Changing a minibinder against a carrier domain-containing protein

The target was a carrier domain-containing protein from Acidobacteriaceae.

Target sequence: MGLDTVEIILRTEETFAIDLPDSDCAQVRTVGDLYRLVLEKLSLPYQPATETEAIPTAHNRSRLRTVTPFDFTTPDVWLTLKALIIDQLQVKDSEVHEQATFIHDLGCD

Starting binder sequence: HHHHPPSPGNQARIRVLERERRPVKAIIMALLREKKGIFREYQRLMAGASGEADARAIRADYERKMDAVLARIAPYKRIDGRFRAQIRALQ

This is the structural model for those sequences.
């Protein structure tokens, strides 16, 4: 149980106003696992992160500025979670994708 | 780093660093538990909020408490970060 893992989970709960019990988090190994778990808790449909990443950054930034906890869309969840992970782990934007493992690919403690 | 086991000498140095890191990590974990408590109290109060002024006051108090606990965490996070960097360099 590393500090990065604890902090990412806590920040995710705070950001999305959801509960992430240990039993759910035990199954989280990749960024995509956490992304899908958040979508499930928010009752949002899954959409591959690659579809969100195909939209120009300027448009995606505009959406983030207008989002409230009750207005999250699936792209909002991805972009918000990605920004959180980049901030926490100090990794590059290009390193954060659904298949990236927290421990091995992102150096999560 | 992740695909190469450290040398026996580096393994021993990592064990020393992890032992020295442990009390700092424990302090951070305790503060993170306080942070979670602040968030859960905020959620409970917001669920019972009576009007916009009440909700605004609850949020302001939450933000002050959150800023304070994060400020308490920051110096220990810097110390722990130095341990993590030293360990990573040996792997």
């Amino acid at each position: 149980m590393g500090l990065d893992t604890v902090e990412i989970i806590l920040r995710t709960e705070e950001t999305f106003a959801i509960d992430l019990p240990d039993s759910d988090c035990a199954q989280v190994r990749t960024v995509g696992d956490l992304y899908r778990l958040v979508l499930e808790k928010l009752s949002l449909p899954y959409q591959p992160a690659t579809e969100t990443e195909a939209i120009p950054t300027a448009h995606n930034r505009s959406r983030l500025r207008t989002v409230t906890p009750f207005d999250f869309t699936t792209p909002d969840v991805w972009l918000t979670l990605k920004a959180l992970i980049i901030d926490q782990l100090q990794v590059k934007d290009s390193e954060v994708h659904e298949q990236a493992t927290f421990i091995h690919d992102l150096g999560c403690d | 780093h992740h695909h190469h086991p450290p040398s026996p000498g580096n393994q021993a140095r990592i064990r020393v660093l992890e032992r020295e890191r442990r009390p700092v990590k424990a302090i951070i974990m305790a503060l993170l538990r306080e942070k979670k408590g602040i968030f859960r109290e905020y959620q409970r109060l917001m669920a019972g909020a009576s009007g916009e002024a009440d909700a605004r006051a609850i949020r302001a108090d939450y933000e002050r408490k959150m800023d304070a606990v994060l400020a308490r965490i920051a110096p220990y996070k810097r110390i722990d970060g130095r341990f993590r960097a030293q360990i990573r360099a040996l792997q």

All structures and binding outcomes here are computational predictions, and none has been measured.

The first mutant, H2→F + K35→L + R40→Y, had a far poorer modelled interface than the starting binder, which served as the reference. On the binder's first helix, K35 had formed a salt bridge with target E14, and R40 with target E13 and D19, while loop residue H2 had no lasting contact. The mutant could not be placed reliably on the target. Removing positive charges from an acidic patch was a likely cause, although no change was tested alone.

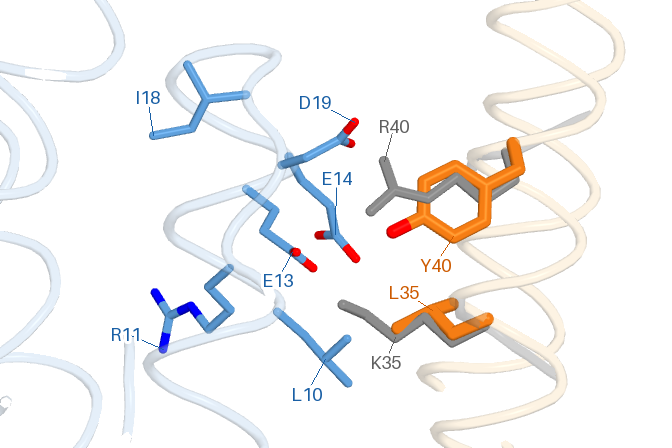
R40→Y and K35→L laid onto the reference pose near target E13, E14 and D19, with old side chains gray, new ones orange and target residues blue. Each close-up shows one of several predicted models, with close polar atoms joined by dashes; some don't hold up in repeat predictions, and the text doesn't count them.

With F39→E + Y62→M + R84→E, the modelled interface deteriorated sharply. Binder F39 had rested against target E13 and E14. On the binder's second helix, R84 had paired with target D4, and Y62 had no regular partner. No dependable pose emerged, perhaps because the new glutamates faced negative charges on the target.

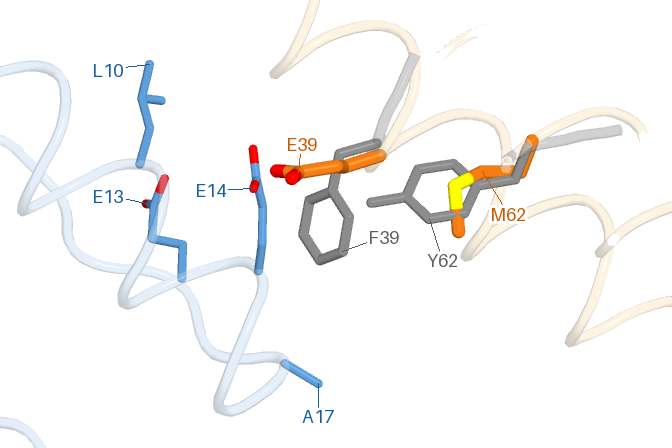
F39→E and Y62→M laid onto the reference pose, with target L10, E13, E14 and A17.

K36→V alone caused a large deterioration. The binder's lysine had lain against target L10 and formed a salt bridge with target E13. Short, uncharged valine cannot play this double role and is less suited to a helix, which may explain why the binder's placement became uncertain.

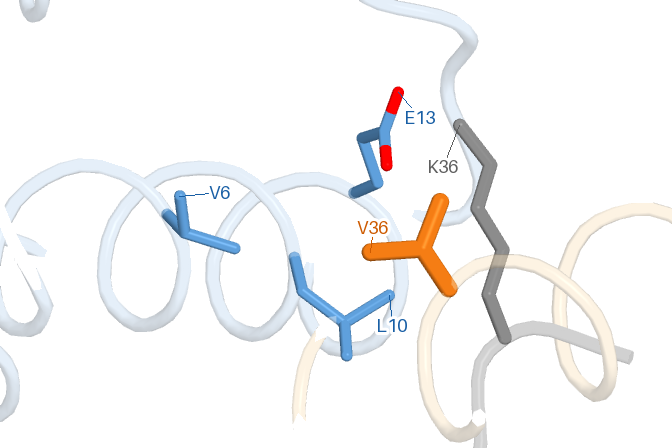
K36→V beside target V6, L10 and E13.

L32→H made the modelled interface much worse. This leucine on the binder's first helix had packed against target E7 and L10, and the mutant had no convincing pose. A polar ring was probably a poor match for the greasy surface around target L10.

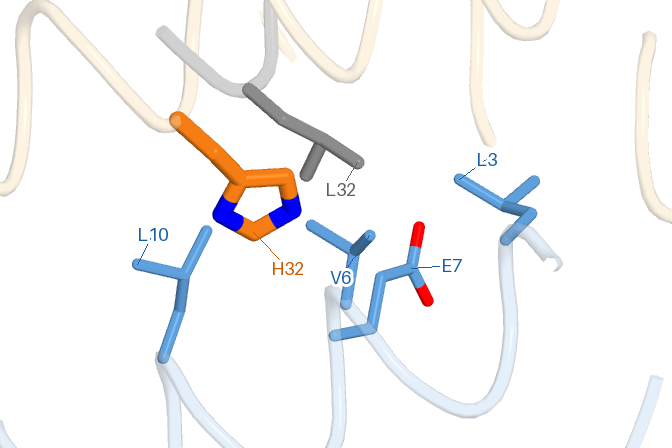
L32→H among target L3, V6, E7 and L10.

The mutant H2→Y + F39→M + R84→Q fell far below the reference. Binder M39 kept contact with target E14 but not E13, Q84 gave up the bridge to target D4, and Y2 stayed unengaged. The binder also shifted: K25 replaced R21 as the partner of target D109, L32 reached target V6, and K77 stopped packing against target E7. The damage could not be assigned to any one change.

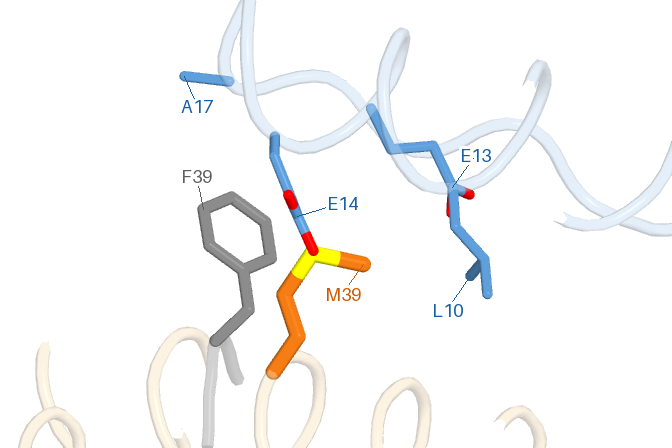
F39→M near target L10, E13, E14 and A17.

H2→N left the modelled interface essentially unchanged. Neither side chain in this binder loop made persistent contact with the target, and the change was not kept.

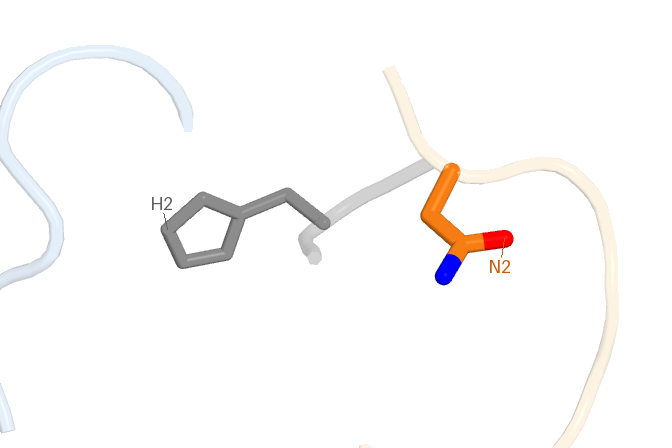
H2→N, with the old binder laid onto the new pose and no target residue close enough to draw.

Under K25→W + K36→I + K77→R, the modelled interface deteriorated severely. Binder K25 had leaned on target L3, K36 on target L10 and E13, and K77 on target E7. The mutant's pose was too uncertain to give new contacts. Given the earlier valine result, losing binder K36 may have been enough, though the other changes could have contributed.

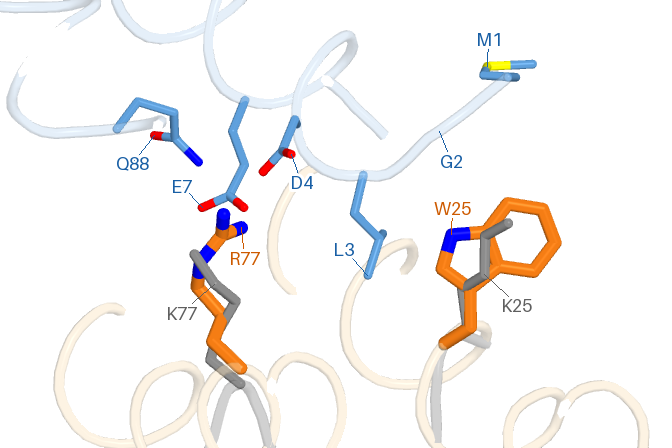
K25→W and K77→R laid onto the reference pose near target L3, D4, E7 and Q88.

I28→L worsened the modelled interface. Both isomers packed against target L3 from the binder's first helix. Elsewhere, binder L32 gained contact with target V6, but binder K36 lost its salt bridge to target E13. A small difference in shape thus seemed to disturb a charge pair farther along the helix.

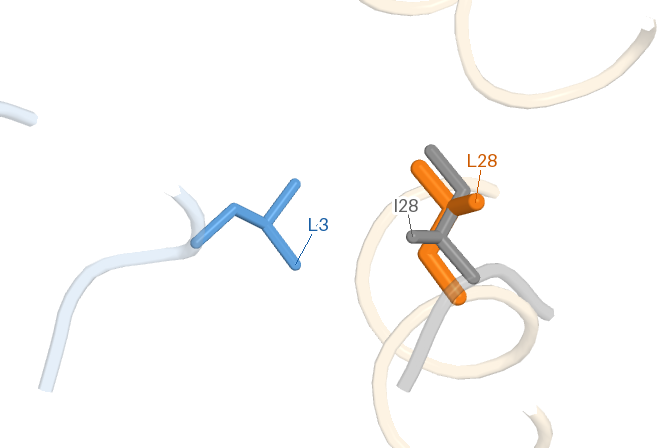
I28→L against target L3.

The modelled interface deteriorated with K77→Y. From the binder's second helix, lysine had both packed against target E7 and paired with its charge. Tyrosine kept the packing and donated a hydrogen bond, but a neutral hydroxyl was apparently an inadequate substitute for the positive charge.

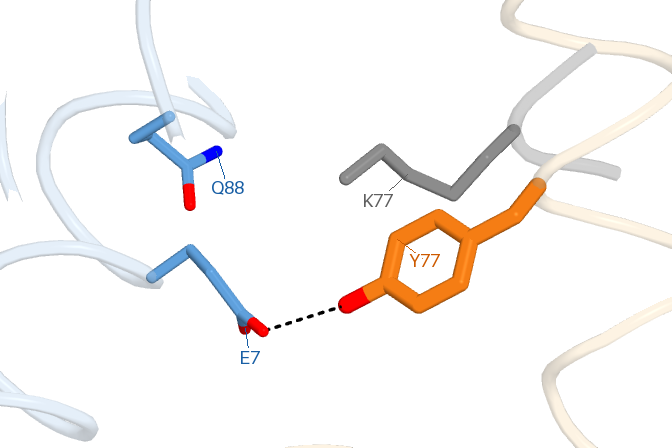
K77→Y beside target E7 and Q88.

K77→D also fared worse than the reference. Aspartate, short and negatively charged, held no stable contact with target E7. Together with the tyrosine result, this suggested that the salt bridge was what made lysine useful here.

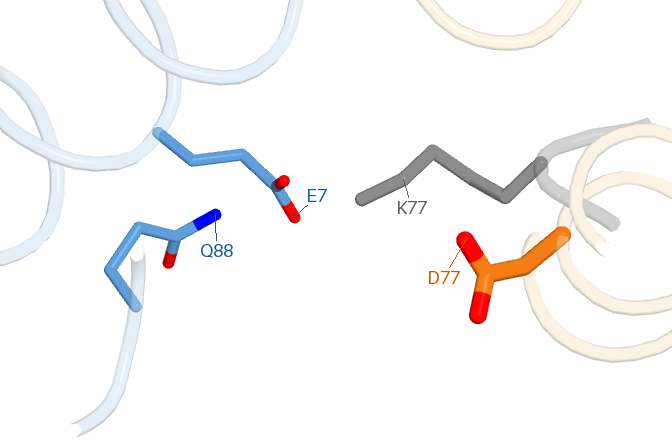
K77→D beside target E7 and Q88.

R84→L brought a steep deterioration. The binder's salt bridge to target D4 disappeared, and leucine only grazed target D109. Either the lost charge pair or a sizeable nonpolar group among acidic residues could have been responsible.

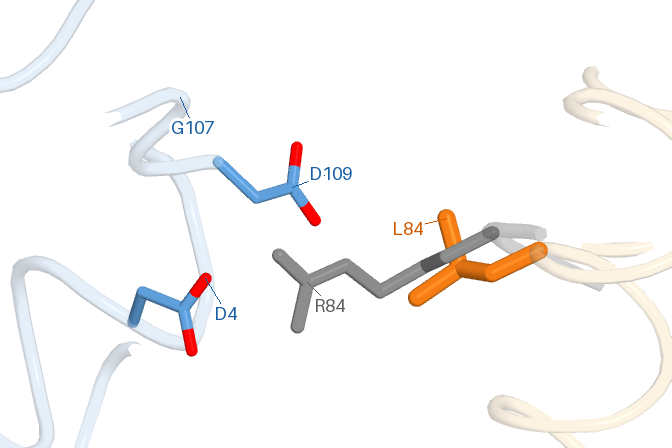
R84→L near target D4, G107 and D109.

With Q43→L, the modelled interface improved. Glutamine on the binder's first helix had merely brushed target A17, whereas leucine settled against it, and binder L32 gained contact with target V6. A nonpolar side chain probably made a better partner for the alanine's methyl group. This mutant replaced the starting binder as the reference.

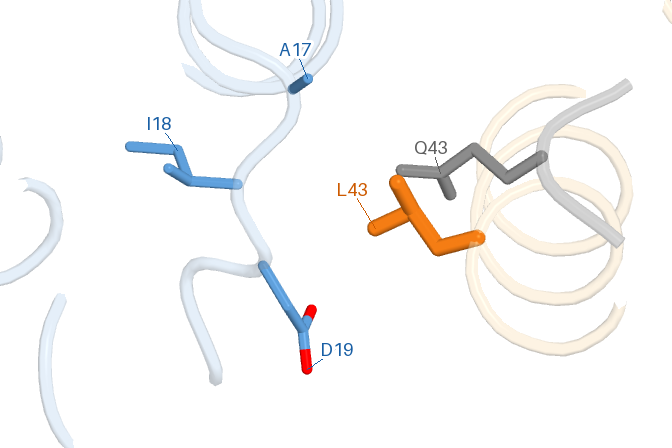
Q43→L beside target A17, I18 and D19.

Adding V69→L made no appreciable difference. Neither residue at this site on the binder's second helix engaged the target consistently, and the reference kept valine.

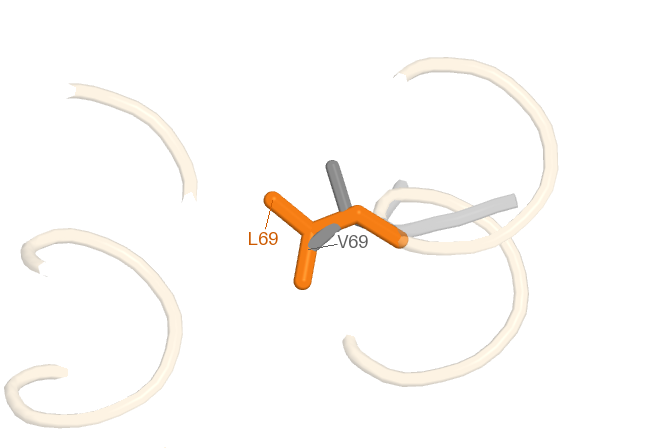
V69→L, with no target residue close enough to draw.

The combination L32→A + K35→R + R84→A improved the modelled interface. Binder R35 preserved the salt bridge to target E14 and added packing against target L10. Binder A32 only skimmed target V6 and L10, where leucine had covered these and E7, and binder A84 lost the bridge to target D4. Elsewhere, binder F39 reached target I18, while target D109 lost both its salt bridge with binder R21 and its unfavorable closeness to binder D80.

The added packing and reduced repulsion may have outweighed the losses, but no single change could be credited. The bridge to target D4 was evidently dispensable in this setting, so the contacts did not fully explain why leucine at binder position 84 had been so costly. All three changes joined L43 in the reference.

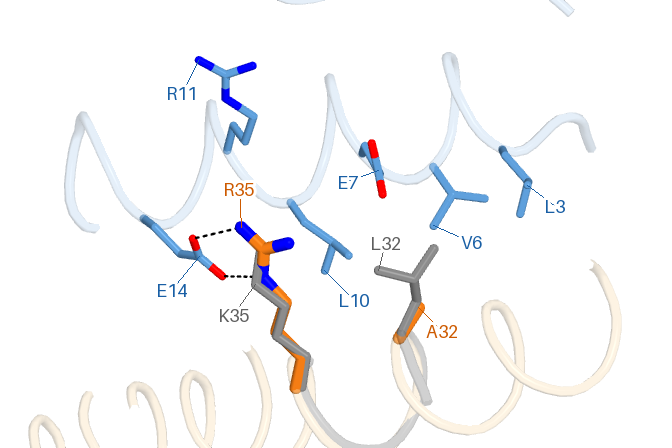
L32→A and K35→R near target V6, E7, L10 and E14.

After L70→F, the modelled interface held level. This position on the binder's second helix made no sustained target contact before or after. Binder L43 picked up packing against target I18 without clear benefit, and the change was dropped.

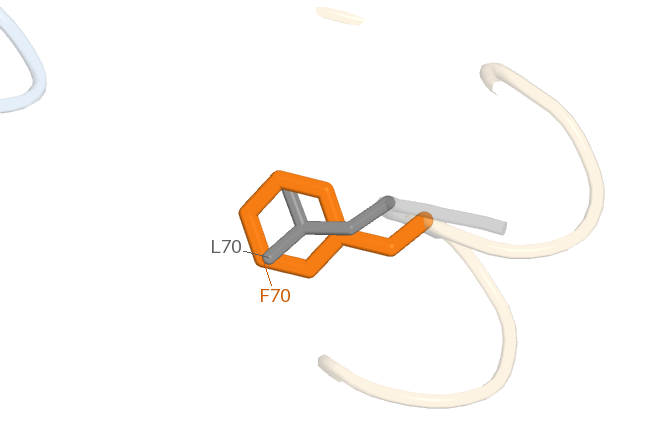
L70→F, with no target residue near enough to show.

A32→F gave a better modelled interface than the reference. The binder's new ring packed against target V6, E7 and L10, which alanine had left largely uncovered, and binder R35 gained a salt bridge to target E7. Since histidine had done badly here in the starting binder, nonpolar bulk seemed to matter more than simply having a ring. Phenylalanine was kept, although it was never compared directly with leucine.

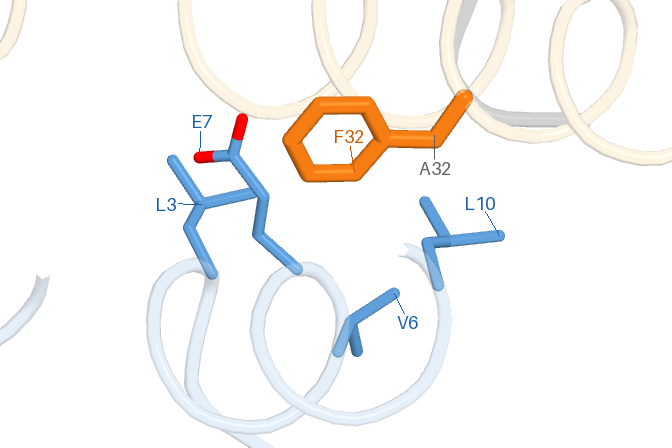
A32→F among target L3, V6, E7 and L10.

The best design overall therefore carried L32→F + K35→R + Q43→L + R84→A. Its modelled interface was confidently predicted and far better than that of the starting binder.

Final binder sequence: HHHHPPSPGNQARIRVLERERRPVKAIIMALFRERKGIFREYLRLMAGASGEADARAIRADYERKMDAVLARIAPYKRIDGRFAAQIRALQ

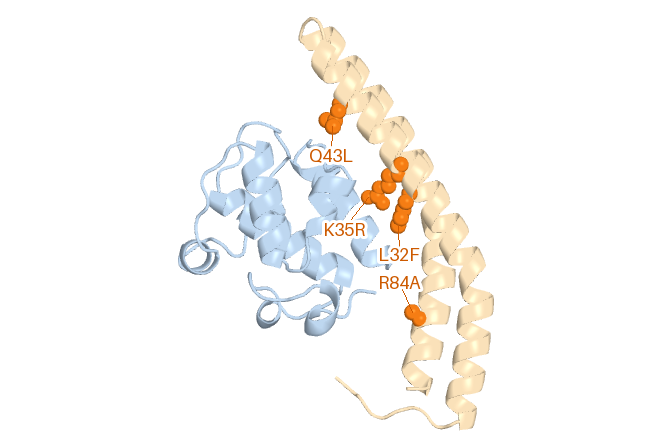
The whole final complex, with the target pale blue, the binder pale orange and side chains that differ from the start as orange spheres.

Against this target, the predictions favored a helix that covered a nonpolar strip and offered positive charges to the acidic residues alongside. The binder's first helix supplied most of the packing. Its K25, I28 and M29 gathered around target L3, with M29 also meeting target V6. Binder position 32 suited a large nonpolar side chain over target V6, E7 and L10. The ring of binder F39 spanned target E13, E14, A17 and I18, and leucine at binder position 43 extended the packing over target A17 and D19. From the second helix, binder M66 rested against target E14.

Long, positive side chains were favored at binder positions 35, 36, 40 and 77. In the final model, R35 paired with target E7 and E14, R40 with target D19, and K77 with target E7. Binder K36 bridged target E13 and D19, packed against target L10 and hydrogen-bonded to the backbone of target L20. The evidence was firmest for binder K36 and K77, which were each changed alone.

The predictions argued against removing those binder charges, and against histidine at 32, leucine at 28 or leucine at 84. Replacing binder F39 also looked risky, though it was tried only in combinations. The single changes at binder positions 2, 69 and 70, which lacked steady contact with the target, offered no predicted gain.